# Substitutions in a minibinder against a Cupriavidus plasmid stabilization protein

The target is a plasmid stabilization protein from Cupriavidus.

Target sequence: MASNLLKAKLLDSGRSELKRVRRYVVDAFGIAVWEDSYAQIQASITRIREFPECGHIVDELSGLTANRFREVPCGKNRIIYEFRDDTIYIHLIIDQRRDLTSLLQKIILQA

Starting binder sequence: SKIKEIARAAQNFYSYLVKKTEDYLGPKSEAAKRIVKLLKKIYLFVLFYLQVIKDKDSKKEDFIN

Structure prediction before any mutation:
Amino acid sequence: MASNLLKAKLLDSGRSELKRVRRYVVDAFGIAVWEDSYAQIQASITRIREFPECGHIVDELSGLTANRFREVPCGKNRIIYEFRDDTIYIHLIIDQRRDLTSLLQKIILQA
Amino acid sequence: SKIKEIARAAQNFYSYLVKKTEDYLGPKSEAAKRIVKLLKKIYLFVLFYLQVIKDKDSKKEDFIN
């Protein structure tokens, strides 16, 4: 039974945003709701590891030739990832309606 | 940091091009709206790529256990 699940790495930006999602959900709805949300996120990442091209090109980047950055919905969030070198890189886990340009500006310019 | 400097230059250039486009065509022009959307996509792509470069550098710290 050869390894048929690709490895996934949660990048620093994804880790930071996951902590923000956890904080929001716990504060607003409690720890039990967060545990369910986290399980959904883990299941979505496992699906990406099985089918790395299952996500669509990030909506904000559609029309460019960059096939690198994909997204899948997960509850009210989306998981933004990249498949390269046989590895899944999880860049962001954020509310689907969040302004991606503003977020990346903050991460890069305020870091 | 060089990445932060490049990001600031990209932000400034993006803002400049948006302003020039809207000044020339009018901000409510459909042509202006389409050009601004494209400029925003290009700017976002640059930011994403700078983030990818930044994350490659952070992998050095992950080898410490």

All structures and outcomes here are computed, with each verdict resting on the score of a predicted interface and none on an experiment.

Trial 1. The starting binder receives Q11H, L44Y and Y49E. In its first helix, Gln11 grazes target Gln105 and Leu109. In its second, Leu44 rests against target Glu60, Leu61, Leu100 and Thr101, while Tyr49 brushes target Arg68 and Phe69. Computed binding goes down sharply, and the starting design remains the current lead. His11 and Tyr44 hydrogen-bond to target Gln105 and Thr101, respectively, and Glu49 forms a salt bridge with target Arg68. However, Tyr44 loses target Leu61, so a poorly fitting ring may outweigh these polar gains.

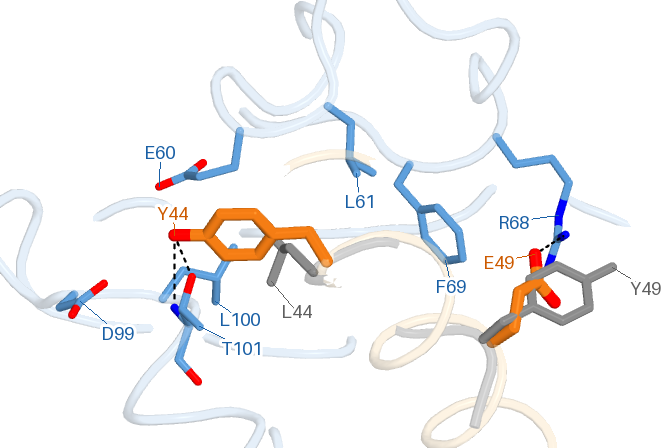
L44Y and Y49E, with old side chains in gray, new ones in orange, and target residues including Leu61, Arg68 and Thr101 in blue. These views use one predicted model apiece and draw its polar contacts as dashes; some don't hold up in repeat predictions, and the text doesn't count them.

Trial 2. K40R and L47M alter the second helix, where Lys40 lies at the edge of target Asp99 and Thr101, and Leu47 contacts target Leu104 and Ile108. The modelled interaction is essentially unchanged. Arg40 pairs with the charge of target Asp99, and Met47 keeps the leucine's partners while adding target Gln105. Extra contacts bring no evident benefit here, and neither substitution is kept.

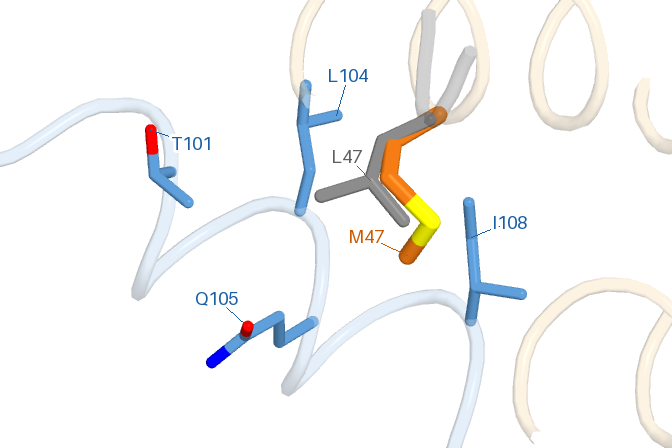
L47M beside target Thr101, Leu104, Gln105 and Ile108.

Trial 3. The substitutions are K41Q and K59D. Binder Lys41 hydrogen-bonds to the backbone of target Ser62, and Lys59, in a binder loop, sits near the similarly charged target Arg84. Computed binding holds level, leaving the current lead in place. Gln41 bonds to the target backbone at Glu60 and Ser62, while Asp59 just reaches target Asp12. Any relief from charge repulsion may be offset by bringing two acidic residues together.

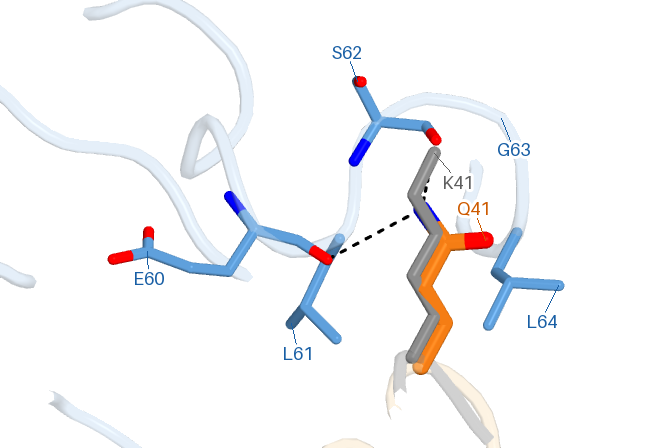
K41Q along the target loop from Glu60 to Leu64.

Trial 4. F48L and Q51L lie about a turn apart on the second helix. Phe48 contacts target Leu61, Phe69, Ile80, Leu100 and Leu104, whereas Gln51 only skims target Ser13, Ile107 and Ile108. This design is predicted to bind much more tightly and becomes the current lead. Leu48 retains target Phe69 and Leu104, Leu51 settles against target Ser13, Leu92 and Leu104, and binder Asp55 gains a hydrogen bond to target Ser13. Leu51 plausibly buries nonpolar surface that glutamine covers poorly, perhaps helped by a smaller neighbour, although the two effects cannot be separated.

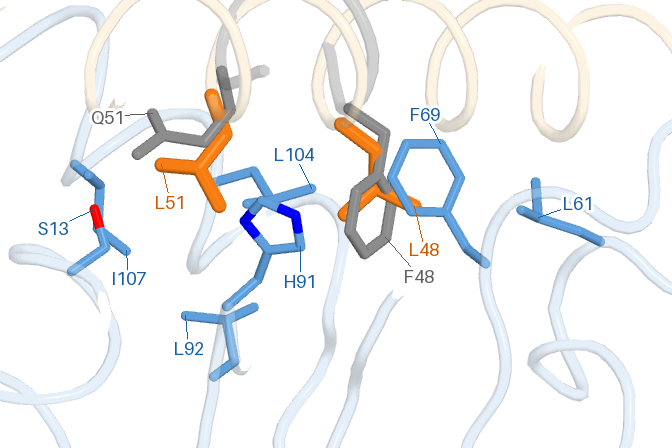
F48L and Q51L among target Ser13, Phe69, Leu92 and Leu104.

Trial 5. R8V, Y43N and L48M are combined. Binder Arg8 grazes target Leu109, Tyr43 lies on target Thr101 and hydrogen-bonds to target Gln105, and Leu48 meets target Phe69 and Leu104. By the score, the variant is on a par with the current lead, and it is not adopted. Met48 keeps the same partners, suggesting that another flexible nonpolar side chain can serve. Asn43 loses the bond to target Gln105, but binder Gln11 forms one, possibly compensating.

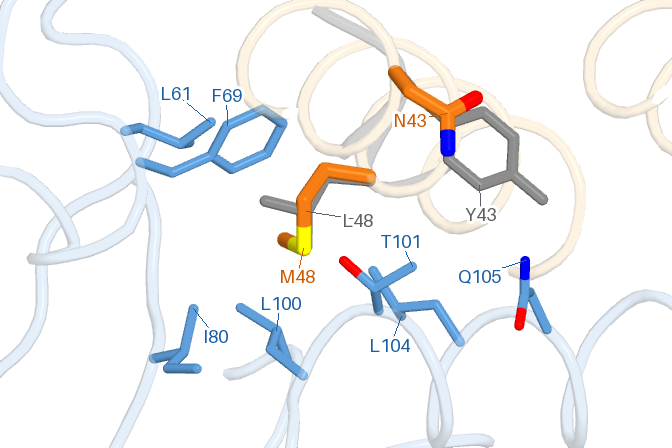
L48M and Y43N with target Phe69, Thr101, Leu104 and Gln105.

Trial 6. L38F replaces a leucine in marginal contact with target Leu64, and S58K replaces a serine hydrogen-bonded to target Asp12. Predicted binding scarcely moves, so the current lead stands. Phe38 remains peripheral, and Lys58 lies against target Asp12 without the hydrogen bond, which therefore seems dispensable in this setting.

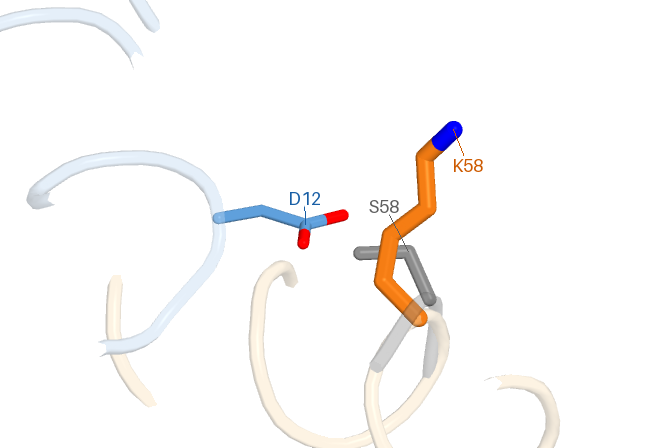
S58K next to target Asp12.

Trial 7. This trial makes Q11K, K41R and D55F. Binder Gln11 brushes target Gln105 and Leu109, Lys41 engages the target's Ser62 backbone and Leu64, and Asp55 touches target Leu11 while hydrogen-bonding to the backbone and side chain of target Ser13. The modelled interaction gets weaker. Lys11 stays marginal, and Arg41 keeps the backbone bond but loses target Leu64. Phe55 contacts target Asp12, Ser13 and Ile107, yet its ring cannot replace the aspartate's hydrogen bonds, a plausible source of the decline.

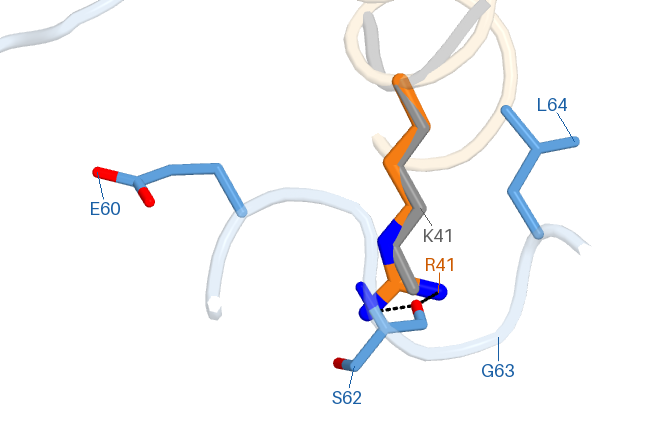
K41R near target Glu60, Ser62, Gly63 and Leu64.

Trial 8. A7I, L47M and S58R span both helices. Beforehand, Ala7 sits against target Leu109, Leu47 against target Leu104 and Ile108, and Ser58 bonds to target Asp12. The result is far inferior by the score. Ile7 adds target Ile108, Met47 adds target Gln105, and Arg58 forms a salt bridge with target Asp12, so the contacts do not explain the loss. Since L47M is tolerated in trial 2, as is lysine at 58 in trial 6, crowding by the branched Ile7 is one possibility.

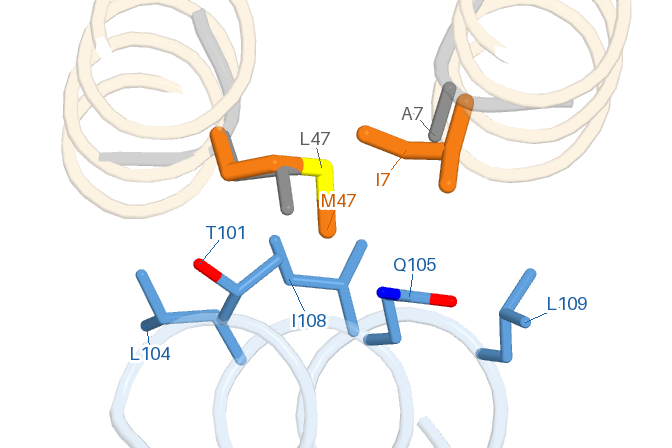
L47M and A7I facing target Leu104, Gln105, Ile108 and Leu109.

Trial 9. The binder takes K4W, L47V and Y49W. In the current lead, Lys4 lightly touches target Ile108, Leu109 and Ala111, Leu47 spans target Leu104 and Ile108, and Tyr49 leans on target Arg68. There is a large fall in computed binding. Trp4 engages target Leu109, but Val47 loses target Ile108, Trp49 only grazes target Arg68 and Phe69, and binder Ser58 loses its hydrogen bond. Valine may be too short for its site, though either tryptophan could also contribute.

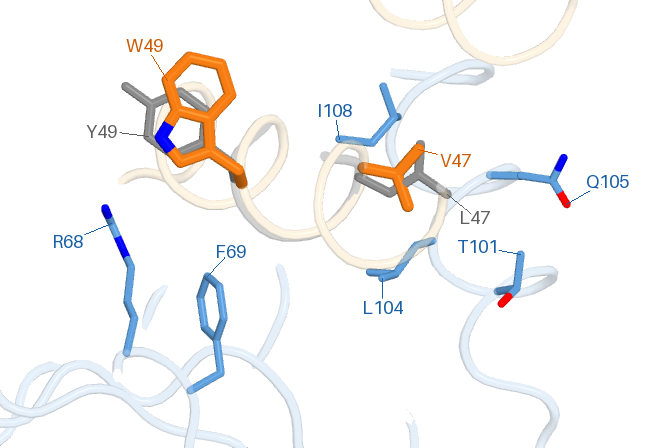
L47V and Y49W with target Arg68, Phe69, Leu104 and Ile108.

Trial 10. F45A, L51H and S58V all fall on the second helix. Phe45 covers target Leu61, Ala66 and Phe69, Leu51 meets target Ser13, Leu92 and Leu104, and Ser58 bonds to target Asp12. The variant is predicted to bind far more weakly. Ala45 and Val58 hardly reach the target, while His51 hydrogen-bonds to target Ser13 and His91 but gives up target Leu92. The new polar bonds probably cannot repay the nonpolar packing lost at binder positions 45 and 51.

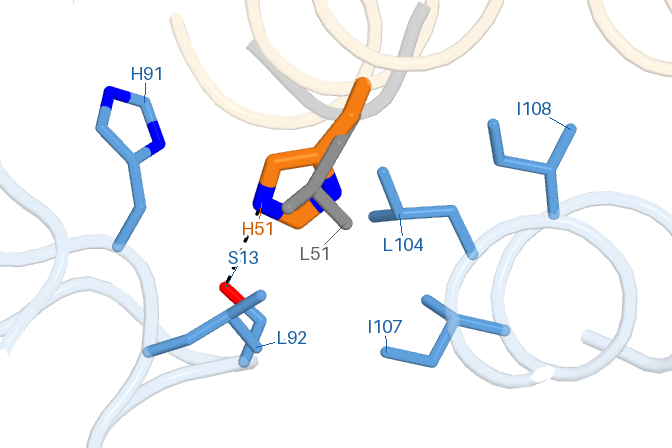
L51H among target Ser13, His91, Leu92 and Leu104.

Trial 11. I3V, Y43F and L44E are made together. Binder Ile3 skims target Ile108, Tyr43 contacts target Thr101 and Gln105, and Leu44 lies on target Glu60, Leu61 and Leu100. The modelled interaction becomes much weaker. Val3 stays marginal, Phe43 keeps its packing without the hydrogen bond, and Glu44 retains only target Leu100. Because trial 5 tolerates losing the tyrosine, the likelier cause is Glu44, which brings a negative charge to a largely nonpolar site beside target Glu60.

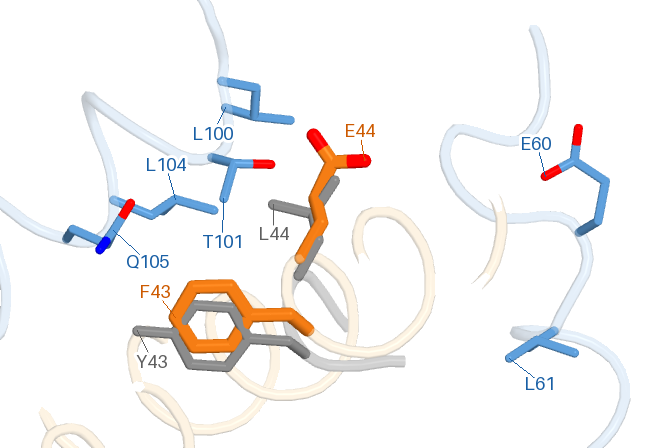
L44E and Y43F opposite target Glu60, Leu61, Leu100, Thr101 and Gln105.

Trial 12. L44M changes the leucine lying on target Glu60, Leu61 and Leu100, and V52Y changes a valine against target Phe69 and His91. Computed binding goes down. Met44 keeps the leucine's partners and adds target Thr101, whereas Tyr52 leaves target Phe69 and hydrogen-bonds to target Arg84. Tyrosine may be too large for the space beside Phe69, although a cost from the more flexible methionine is not excluded.

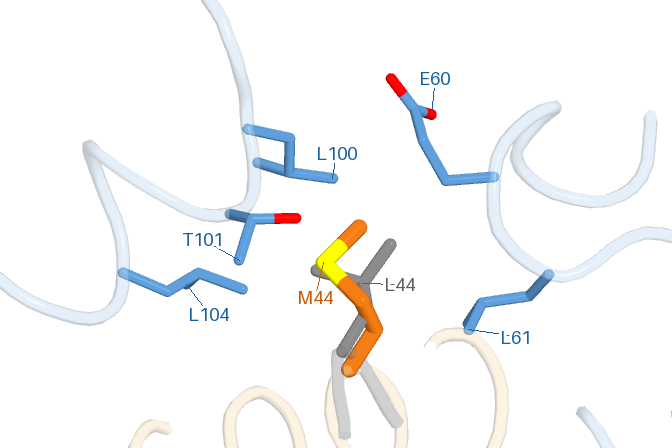
L44M with target Glu60, Leu61, Leu100, Thr101 and Leu104.

Trial 13. The substitutions are K4M, K41F and D55P. Binder Lys4 brushes the target's C-terminal end, Lys41 bonds to the backbone of target Ser62, and Asp55 bonds to target Ser13. By the score, this design is greatly inferior. Its placement on the target is too uncertain for new contacts to be assigned. On chemical grounds, Phe41 and Pro55 cannot supply the former side-chain hydrogen bonds, and proline may also distort the second helix.

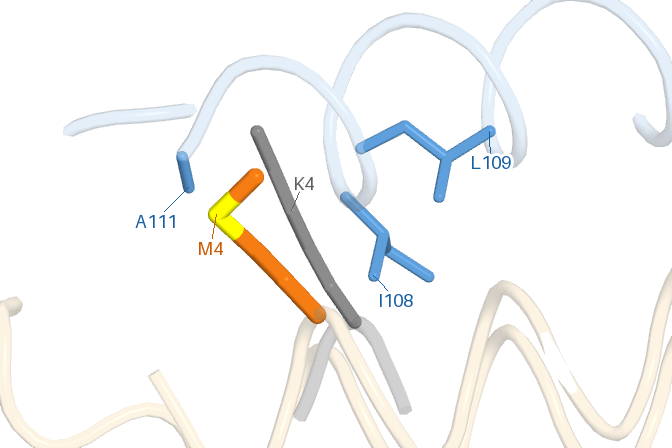
K4M with target Ile108, Leu109 and Ala111.

Trial 14. K41N, Y49G and L50Y modify the second helix, where Lys41 meets target Ser62 and Leu64, Tyr49 rests on target Arg68, and Leu50 grazes target Ile108. Weaker binding is predicted, and the trial 4 design remains the current lead. Asn41 shifts to the backbone of target Glu60, Gly49 makes no consistent contact, and Tyr50 stays peripheral. Binder Ala7 and Phe45 also lose target Leu109 and Phe69, respectively. Glycine may loosen the helix as well as removing a contact.

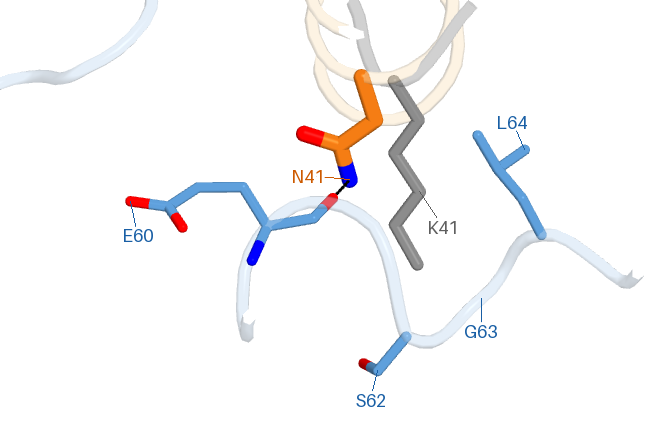
K41N beside target Glu60, Ser62, Gly63 and Leu64.

Trial 15. F45L, Y49E and V52A run along one face of the second helix. Phe45 contacts target Leu61, Ala66 and Phe69, Tyr49 contacts target Arg68, and Val52 contacts target Phe69 and His91. The modelled interaction gets stronger, and all three substitutions enter the current lead. Leu45 fits against target Leu61, Leu64 and Phe69, Glu49 forms a salt bridge with target Arg68, and both Glu49 and Ala52 touch target Phe69. Smaller side chains and a complementary charge may together seat the helix better. The presence of Y49E here suggests that the loss in trial 1 stems from its companions.

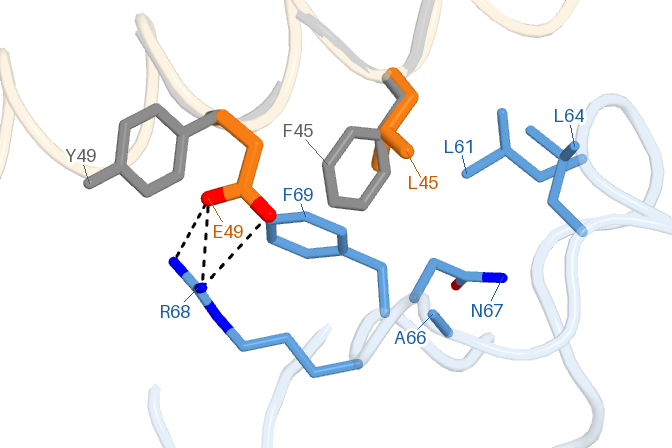
F45L and Y49E facing target Leu61, Leu64, Arg68 and Phe69.

Trial 16. R34A removes an arginine with no persistent target contact, and D55N replaces the aspartate that touches target Leu11 and bonds to target Ser13. Computed binding stays about level, and neither is retained. Asn55 hydrogen-bonds to the side chains of target Ser13 and His91 but no longer to the Ser13 backbone. Hydrogen bonding thus seems to matter more than charge at this position.

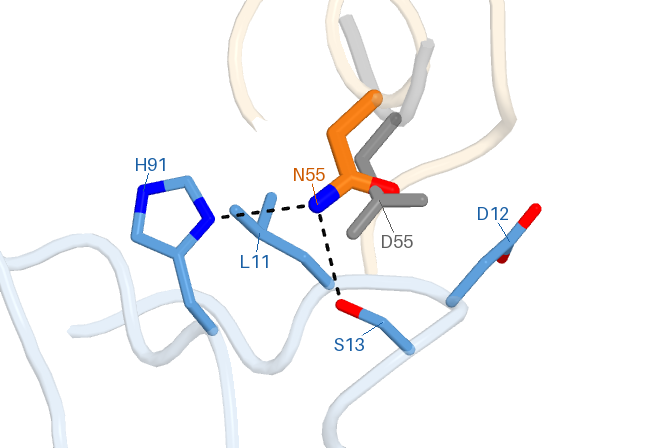
D55N with target Leu11, Asp12, Ser13 and His91.

Trial 17. D55N is now paired with D62S. Binder Asp55 again starts against target Leu11 and Ser13, while Asp62, in the binder's strand, skims target Ala8, Lys9, Leu10 and Arg15. The score shows no clear difference, and the current lead is kept. Asn55 repeats its bonds to target Ser13 and His91, and Ser62 only brushes target Leu10, consistent with a minor role for that side chain.

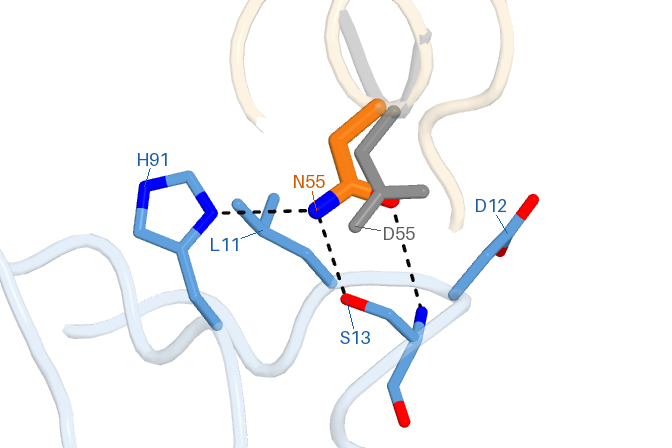
D55N near target His91 and the segment from Leu11 to Ser13.

The best design overall is that of trial 15. It carries F45L, F48L, Y49E, Q51L and V52A, has a confidently modelled interface, and is predicted to bind much more tightly than the starting design.

Final binder sequence: SKIKEIARAAQNFYSYLVKKTEDYLGPKSEAAKRIVKLLKKIYLLVLLELLAIKDKDSKKEDFIN

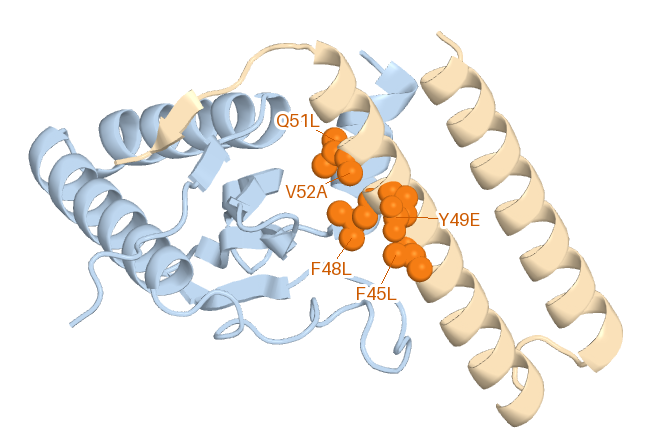
The final complex, with the target in pale blue, the binder in pale orange, and side chains that differ from the start as orange spheres.

For this target, the predictions favor a helix presenting leucines at binder positions 44, 45, 47, 48 and 51 to the nonpolar surface formed by target Leu61, Leu64, Phe69, Leu92, Leu100, Leu104 and Ile108. Methionine appears tolerable at 47 and 48. Around this core, they favor a small residue at 52 against target Phe69, glutamate at 49 opposite target Arg68, and aspartate or asparagine at 55 to hydrogen-bond with target Ser13. At the edges, binder Lys4 and Ala7 meet target Leu109, and binder Ile64 rests on target Leu10 and Ile45. Binder Lys41, Tyr43 and Ser58 hydrogen-bond to target Ser62, Gln105 and Asp12, respectively, though each tolerates some change.

Computed binding is lower in designs with tyrosine or glutamate at binder position 44, short side chains at 45 or 47, histidine at 51, added bulk at 7 or 52, phenylalanine or proline at 55, or glycine or tryptophan at 49. Each of these arrives with other substitutions, so the individual cautions are inferences. Overall, the predictions favor well-fitted, medium-sized nonpolar side chains in the core, with hydrogen bonds and salt bridges added where they leave that packing intact.